Researcher: The target is a DUF3240 domain-containing protein from Bacteroidia.

Target sequence: MKLIYCTCNVSMLETLVEIIEEEKISEYQIVEQVLAKSRRSEPRLNTAVWPGYNSAVFMQVNDEEKVINFVNRIKEVNGSIFNPAELITVCVWKLDDYIFE

Starting antibody Fv, with heavy (H:) and light (L:) chains each numbered sequentially: VH: EVHLLESGGNLVQPGGSLRLSCAASGFFMKIYTMSWVRQAPGKGLEWVSGVRGGDGTTDYADAVKGRFTITRDNSKNTLYLQMNSLRAEDTAIYYCAKMRRFGYSITISSWGQGTLVTVSS VL: DIQMTQSPSSLSASVGDRVTITCQASQDIYNYLAWYQQKPGKAPELRIYDASSLYTGVPSRFSGSGSGTDFTFTISSLQPEDIATYYCQQAITYPLTFGPGTKVDIK

The predicted pose of the binder on its target:
């Protein structure tokens, strides 16, 4: 059982959740608004088109192939992105215990 | 299971008004971009209007600007199209569409079965 | 707006035949091209996205190719259930625009 944690600009939440659904990941929770700090960079003003908040999604995935496929899909999206503010962060943990079936 | 069910299609006279509804299930409508697409009898497909996921920004085809209003009630998971000043050329089957946005690609992953709007005297 | 054209407007073929439909965009749309199947009396269904990628659950006899302005949709072995009108759609910008459709029928 793996826990997958993703964060992204709110503008990318739709893309992220679509990938989750297409990969048949059925257990996930969305935190619509999170405060986030990343690696140091000089500020560049975002336009009003790109909101200044992040979102987060937690996924509980039992199928290792789904985990691999999901991570590969996120790598593909990040590889095609022109705006660095649209990059999706992915962290994967092994779970020692899981009670929700 | 994504399911989209349109309702509200009817016969209406030119200049009349009509409100279409699309009840959605199997996904959080709030997150996704939603659209209305129409098809006149025996004709092709025409995008009518859309509402973006997240911020709710709306957009309209030129043919319907100022006459149609797209809205979304996230608490009811329902999409609406308010159609005013209806014309004969608005006669079509109206489909509710769940958009699939992947990077810059904009496609329709799910369609409802449609609701018929007929505008005639 | 981006104009989309399709060819042919209609075709008839036998079960097992290879069927090819073309689509052209009025400007470069890279690979942002989708193909929809609309069976008689039904709503359209997505078959191909990004010019060549099969949508979930789509049979492998369907394929797409092309980039830029010229695109092709192929059914490698036509089946009775493939009777439909097929539409291409440019997927790069609003307003979304569709080709006029290609009606596919069985002899």
């Amino acid at each position: 059982m793996k826990l997958i944690y993703c964060t992204c600009n709110v503008s990318m939440l739709e893309t992220l959740v679509e990938i989750i659904e297409e990969e048949k990941i059925s257990e996930y929770q969305i935190v619509e608004q999170v405060l986030a700090k990343s690696r140091r960079s000089e500020p560049r003003l975002n336009t009003a088109v790109w909101p200044g908040y992040n979102s987060a999604v937690f996924m509980q995935v039992n199928d290792e192939e789904k985990v691999i496929n999901f991570v590969n899909r996120i790598k593909e999206v990040n590889g095609s992105i022109f705006n660095p503010a649209e990059l999706i962060t992915v962290c994967v943990w092994k779970l020692d215990d899981y009670i929700f079936e | 299971e994504v399911h989209l069910l349109e309702s509200g299609g009817n016969l209406v006279q030119p200049g009349g008004s009509l409100r279409l509804s699309c009840a959605a299930s199997g996904f959080f409508m709030k997150i996704y971009t939603m659209s209305w697409v129409r098809q006149a009898p025996g004709k092709g497909l025409e995008w009518v209007s859309g509402v973006r996921g997240g911020d709710g920004t709306t957009d309209y085809a030129d043919a319907v600007k100022g006459r149609f209003t797209i809205t979304r009630d996230n608490s009811k998971n329902t999409l609406y199209l308010q159609m005013n000043s209806l014309r004969a050329e608005d006669t079509a089957i109206y489909y509710c569409a769940k958009m699939r946005r992947f990077g810059y690609s904009i496609t329709i992953s799910s369609w409802g079965q449609g609701t018929l709007v007929t505008v005639s005297s | 707006d981006i104009q989309m054209t399709q060819s042919p407007s209609s075709l008839s073929a036998s079960v097992g035949d290879r069927v090819t439909i073309t689509c052209q965009a009025s400007q470069d749309i890279y690979n942002y091209l989708a193909w929809y199947q609309q069976k008689p009396g039904k709503a359209p269904e997505l078959r191909i996205y990004d010019a060549s990628s099969l949508y979930t659950g789509v049979p492998s006899r369907f394929s797409g190719s092309g980039s830029g302005t010229d695109f092709t949709f192929t059914i490698s072995s036509l089946q009775p259930e493939d009777i439909a009108t097929y539409y291409c759609q440019q997927a790069i910008t609003y307003p979304l625009t569709f080709g006029p459709g290609t009606k596919v029928d069985i002899k």

Modeller: The structures here are models, and every effect on binding is a prediction drawn from them, not a measurement.

Researcher: Does binding survive H:M99R intact?

Modeller: No, it is predicted to weaken sharply. H:Met99, in CDR-H3, only grazes target Glu14. Arginine might seem a natural partner for that acid, but the model cannot place this candidate reliably. So small a contact does not explain the loss; methionine may help to shape the loop.

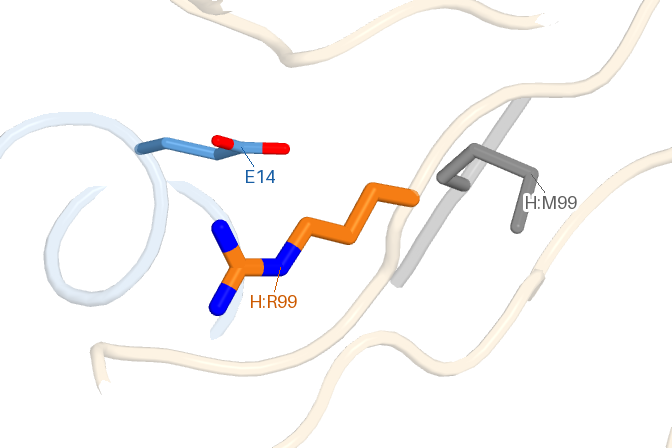
H:M99R beside target Glu14, with the old side chain gray, the new one orange and target residues blue. Each close-up shows one of several predicted models, with close polar atoms joined by dashes; the text follows the consensus of the predictions, so the two can differ.

Researcher: Evaluate the effect of H:Y32W on affinity for the target.

Modeller: Predicted affinity decreases. H:Tyr32, in CDR-H1, lies against Val17 and Glu18 on a target helix. With tryptophan the binding arrangement is uncertain, so I can only infer that the double ring is too bulky there.

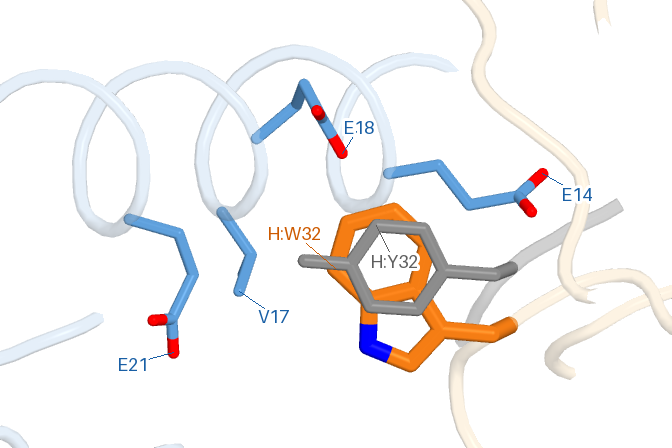
H:Y32W with target Glu14, Val17, Glu18 and Glu21.

Researcher: What consequence does H:R100N have for binding?

Modeller: Binding is expected to become much weaker. H:Arg100, in CDR-H3, rests against target Glu18 and forms a salt bridge with target Glu22, despite the like charge of target Arg73 nearby. The asparagine candidate has no dependable pose, but a short, neutral side chain could not make that bridge.

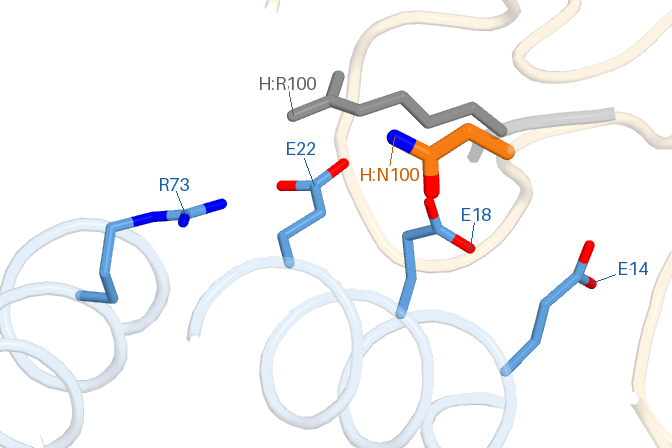
H:R100N laid onto the incumbent's pose, with target Glu14, Glu18, Glu22 and Arg73.

Researcher: Does binding hold up under H:R100A?

Modeller: No, the predicted loss is again large, and the placement again uncertain. Alanine has neither the length to lie along target Glu18 nor the charge to pair with target Glu22. Any relief from repulsion by target Arg73 apparently falls far short of compensating.

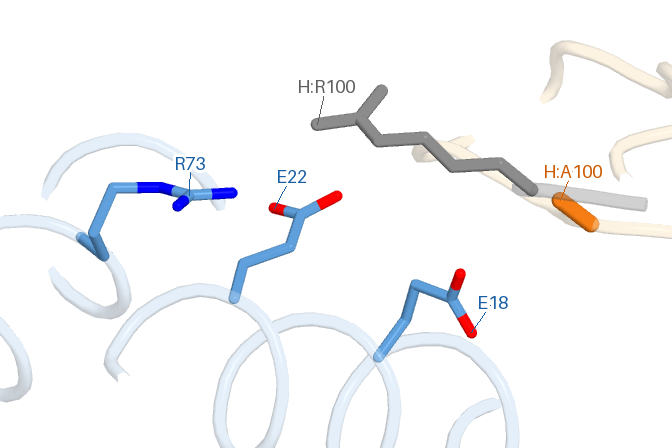
H:R100A with target Glu18, Glu22 and Arg73.

Researcher: Assess how H:G53I affects affinity.

Modeller: Modelled affinity decreases. H:Gly53, in CDR-H2, sits just within reach of target Glu14, and with isoleucine no reliable complex emerges. A branched side chain may crowd the glutamate, or the loop may need a backbone shape that glycine adopts more easily.

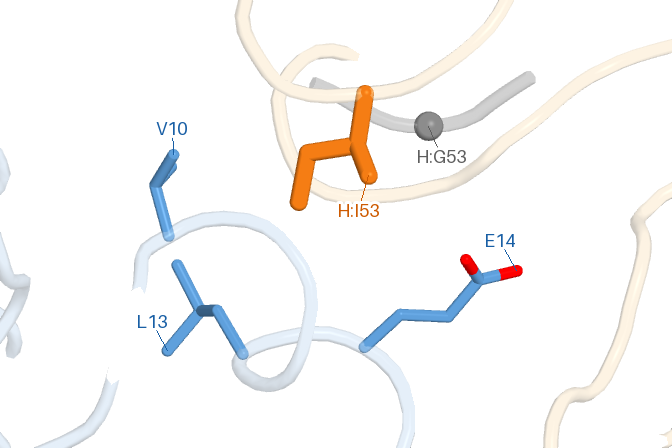
H:G53I with target Val10, Leu13 and Glu14.

Researcher: What does H:R101P do to binding?

Modeller: Binding is predicted to become weaker. H:Arg101, in CDR-H3, lies against target Glu14 and hydrogen-bonds through its backbone to target Thr15. The proline candidate's position is uncertain. Proline removes a positive charge beside an acid and also constrains the backbone, and either could matter.

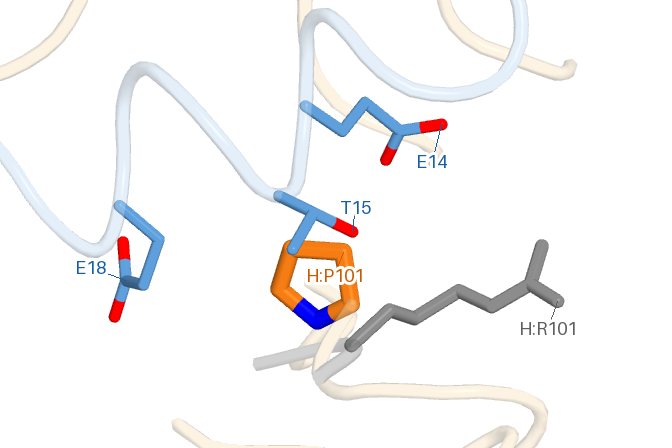
H:R101P with target Glu14, Thr15 and Glu18.

Researcher: Does binding survive H:I31F/Y32F intact?

Modeller: Yes, and it is predicted to improve, so this candidate becomes the incumbent. In CDR-H1, H:Ile31 touches target Leu13 and Val17, whereas H:Phe31 touches Val17 and reaches Ile30 on a target strand. H:Phe32 keeps the tyrosine's contacts with target Val17 and Glu18.

Elsewhere, the H:Gly103 backbone gains a hydrogen bond to target Thr15 and H:Tyr104 gains one to target Glu86, while H:Lys30 stops packing against target Glu32. The phenyl rings plausibly suit this hydrophobic patch, but the substitutions come together, so neither can take the credit alone.

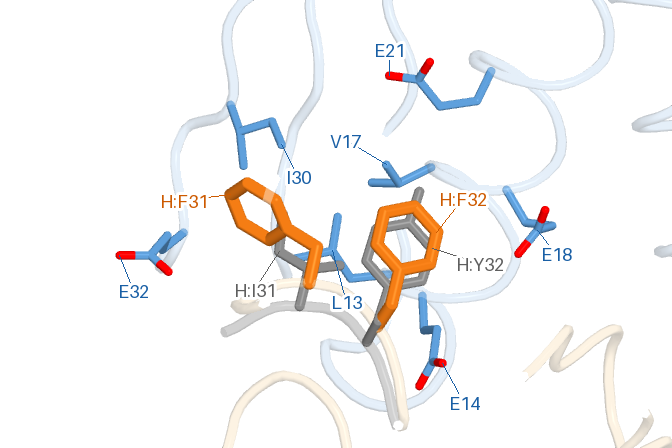
H:I31F/Y32F with target Leu13, Glu14, Val17, Glu18, Glu21, Ile30 and Glu32.

Researcher: Evaluate the effect of H:R101K on affinity.

Modeller: Predicted affinity increases, and H:Lys101 is carried forward. Like arginine, it packs against target Glu14 and makes the backbone hydrogen bond to target Thr15, so the contacts do not explain the gain. Perhaps the slimmer side chain fits more easily while keeping a positive charge near the acid.

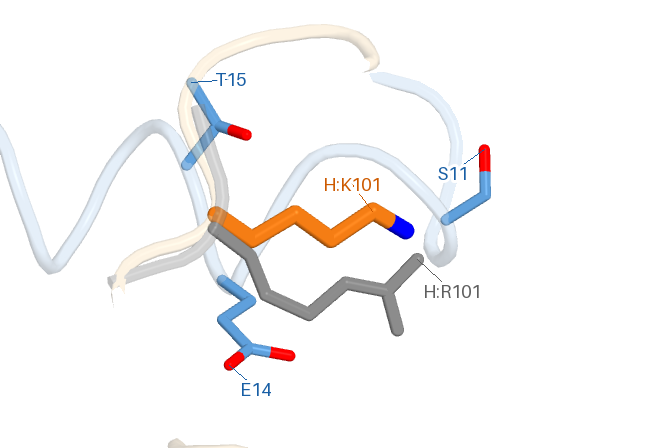
H:R101K with target Ser11, Glu14 and Thr15.

Researcher: What consequence does H:T33H have for binding?

Modeller: Binding becomes much weaker in the prediction. H:Thr33, in CDR-H1, hydrogen-bonds to target Glu14 through both backbone and side chain. Histidine keeps both kinds of bond and adds packing against that glutamate, which H:Phe32 now touches too. The extra contacts give no obvious reason for a loss, though the ring may crowd a spot suited to something small.

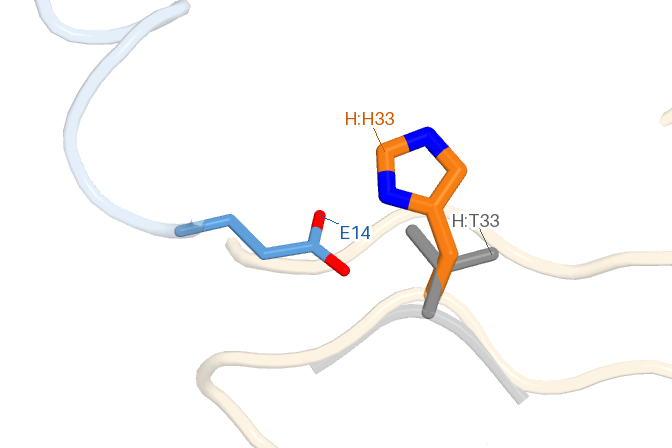
H:T33H with target Glu14.

Researcher: Does binding withstand H:K101L?

Modeller: No, it is expected to weaken. Leucine retains the packing against target Glu14 and the backbone bond to target Thr15. Since arginine and lysine both fare better here than the neutral residues that replace them, I infer that positive charge helps beside this acidic surface, even without a salt bridge.

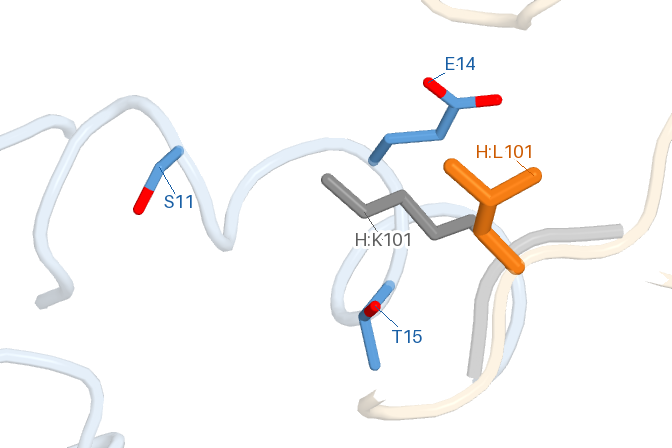
H:K101L with target Ser11, Glu14 and Thr15.

Researcher: Assess the effect of H:F32Y/T33D on affinity.

Modeller: Predicted affinity falls steeply. The incumbent has H:Phe32 against target Val17 and Glu18, and H:Thr33 bonded to target Glu14; this candidate cannot be positioned with confidence. Tyrosine is tolerated in the starting design, so I suspect the aspartate, which would bring a negative charge up to target Glu14. The pair does not isolate that effect, however.

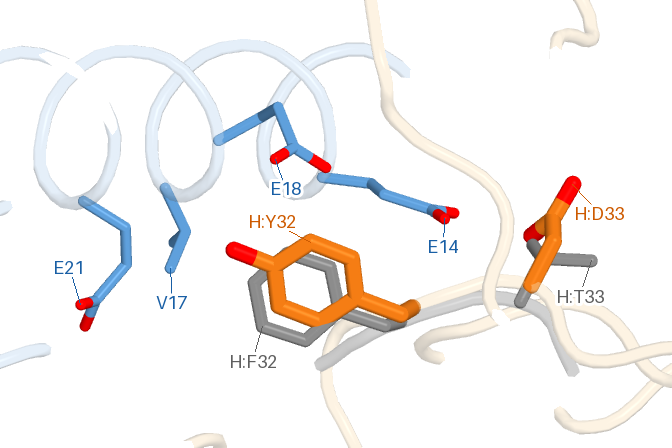
H:F32Y/T33D laid onto the incumbent's pose, with target Glu14, Val17, Glu18 and Glu21.

Researcher: What consequence does H:F102I have for binding?

Modeller: Binding is predicted to become much stronger, making this candidate the incumbent. H:Phe102, in CDR-H3, contacts target Ile19, Glu76 and Val77. Isoleucine keeps Ile19 and exchanges the other two for target Thr15 and Glu18. The compact, branched side chain probably sits more snugly against the helix that neighboring binder residues already grip.

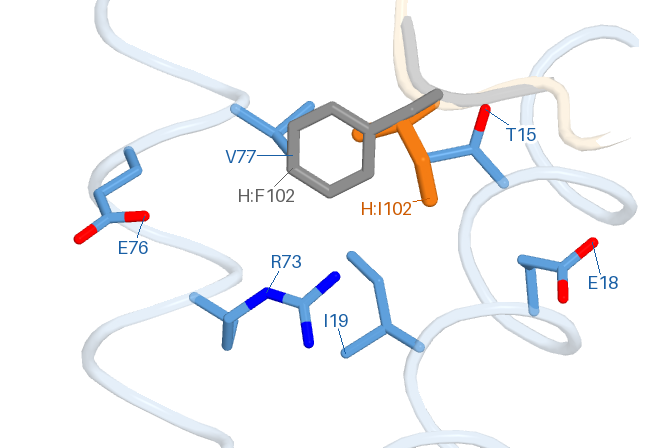
H:F102I with target Thr15, Glu18, Ile19, Arg73, Glu76 and Val77.

Researcher: Does binding survive H:R100N in this incumbent?

Modeller: No, it is predicted to weaken greatly, as before, and the pose is unresolved. H:Arg100 still packs against target Glu18 and bridges to target Glu22 in the incumbent. The substitutions accepted so far do not seem to make that role dispensable.

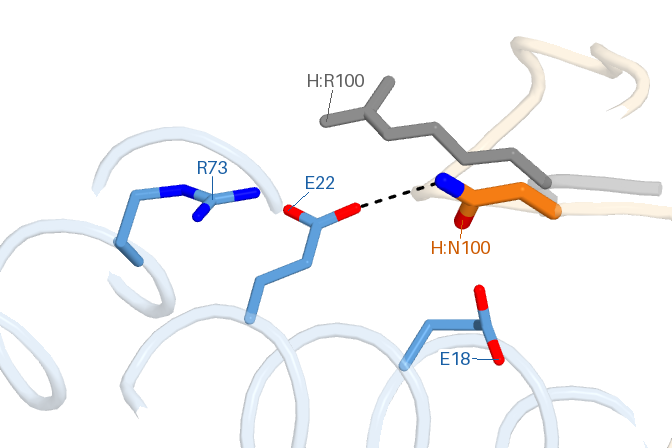
H:R100N with target Glu18, Glu22 and Arg73.

Researcher: Evaluate the effect of H:R100L on affinity.

Modeller: Modelled affinity decreases sharply. Leucine preserves the packing against target Glu18 and removes the like-charge encounter with target Arg73, but loses the salt bridge to target Glu22. This suggests that packing alone is not enough and that the bridge is worth far more than the repulsion costs.

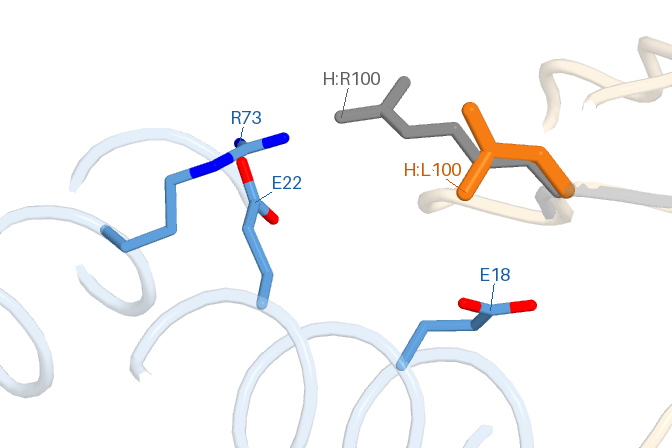
H:R100L with target Glu18, Glu22 and Arg73.

Researcher: What follows for binding from H:R100K/K101L?

Modeller: Binding is expected to become much weaker. H:Lys100 reproduces arginine's packing against target Glu18, its bridge to Glu22 and its proximity to Arg73. H:Leu101 keeps the contacts with target Glu14 and Thr15. The contacts therefore leave the loss unexplained.

H:K101L alone causes a smaller setback in the earlier incumbent, hinting that lysine is an imperfect stand-in for arginine's broad guanidinium group at H:100. The backgrounds differ, so that remains tentative.

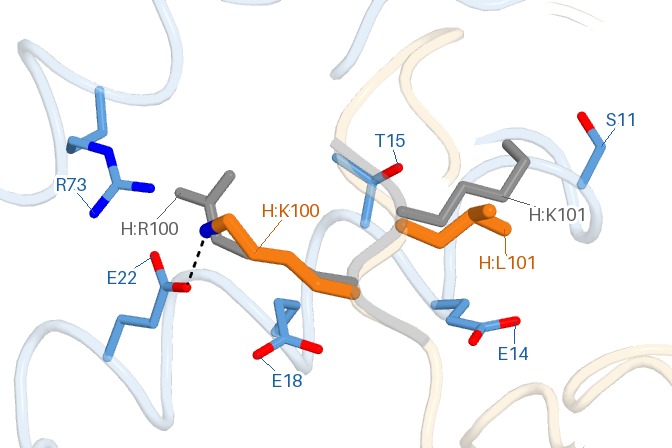
H:R100K/K101L with target Ser11, Glu14, Thr15, Glu18, Glu22 and Arg73.

Researcher: Does binding survive H:T33P intact?

Modeller: Yes, predicted binding is about the same, and the incumbent stays. Proline gives up both of threonine's hydrogen bonds to target Glu14 and packs against it instead, while the H:Gly53 backbone gains a bond to the same glutamate. That may compensate. Taken with histidine and aspartate, this suggests that being small and uncharged matters more at H:33 than making those particular bonds.

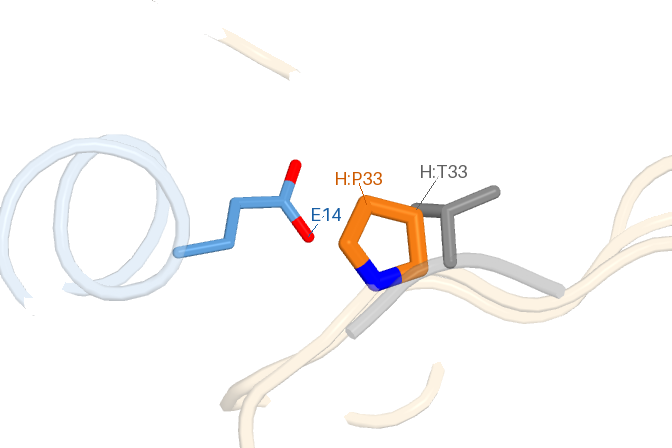
H:T33P with target Glu14.

Researcher: Which design comes out best overall?

Modeller: The one carrying H:I31F/Y32F/R101K/F102I. It is predicted to bind far better than the starting design, and its interface is modelled with confidence.

Its sequence is: VH: EVHLLESGGNLVQPGGSLRLSCAASGFFMKFFTMSWVRQAPGKGLEWVSGVRGGDGTTDYADAVKGRFTITRDNSKNTLYLQMNSLRAEDTAIYYCAKMRKIGYSITISSWGQGTLVTVSS VL: DIQMTQSPSSLSASVGDRVTITCQASQDIYNYLAWYQQKPGKAPELRIYDASSLYTGVPSRFSGSGSGTDFTFTISSLQPEDIATYYCQQAITYPLTFGPGTKVDIK

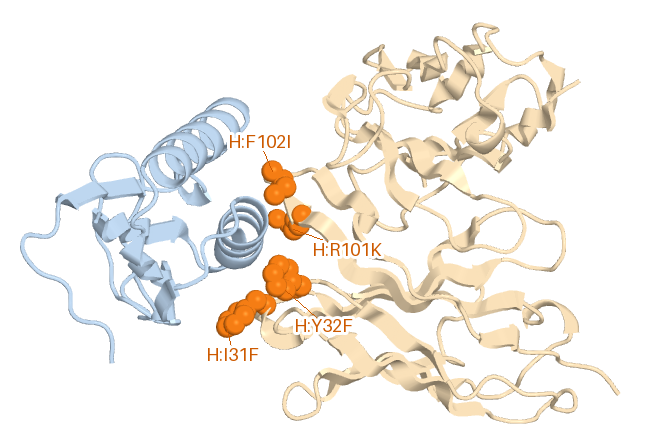
The whole final complex, with the target pale blue, the binder pale orange and the side chains that differ from the start as orange spheres.

Researcher: What does this target want from a binder?

Modeller: The predictions favor heavy-chain loops that meet the acidic helix around target Glu14, Glu18 and Glu22 with positive charge and closely fitting hydrophobic groups. In CDR-H3, that means arginine at H:100 bridging to target Glu22, lysine at H:101 beside target Glu14, and isoleucine at H:102 against target Thr15, Glu18 and Ile19. In CDR-H1, they favor the phenylalanine pair at H:31 and H:32, covering target Leu13, Val17, Glu18 and Ile30, followed by a small, neutral threonine or proline at H:33.

The final model also has salt bridges from H:Lys30 to target Glu32 and from H:Lys98 to target Glu18. The H:Gly103 backbone bonds to target Thr15, while H:Tyr104 packs against target Ile81 and Phe82 and bonds to Glu86 and the Phe82 backbone. No candidate substitutes these binder residues, so their individual worth is untested.

The predictions argue against neutral residues at H:100 or H:101, extra bulk at H:32, H:33 or H:53, and probably an acid facing target Glu14. Positive charge is not welcome everywhere, either: at H:99 they favor methionine over arginine.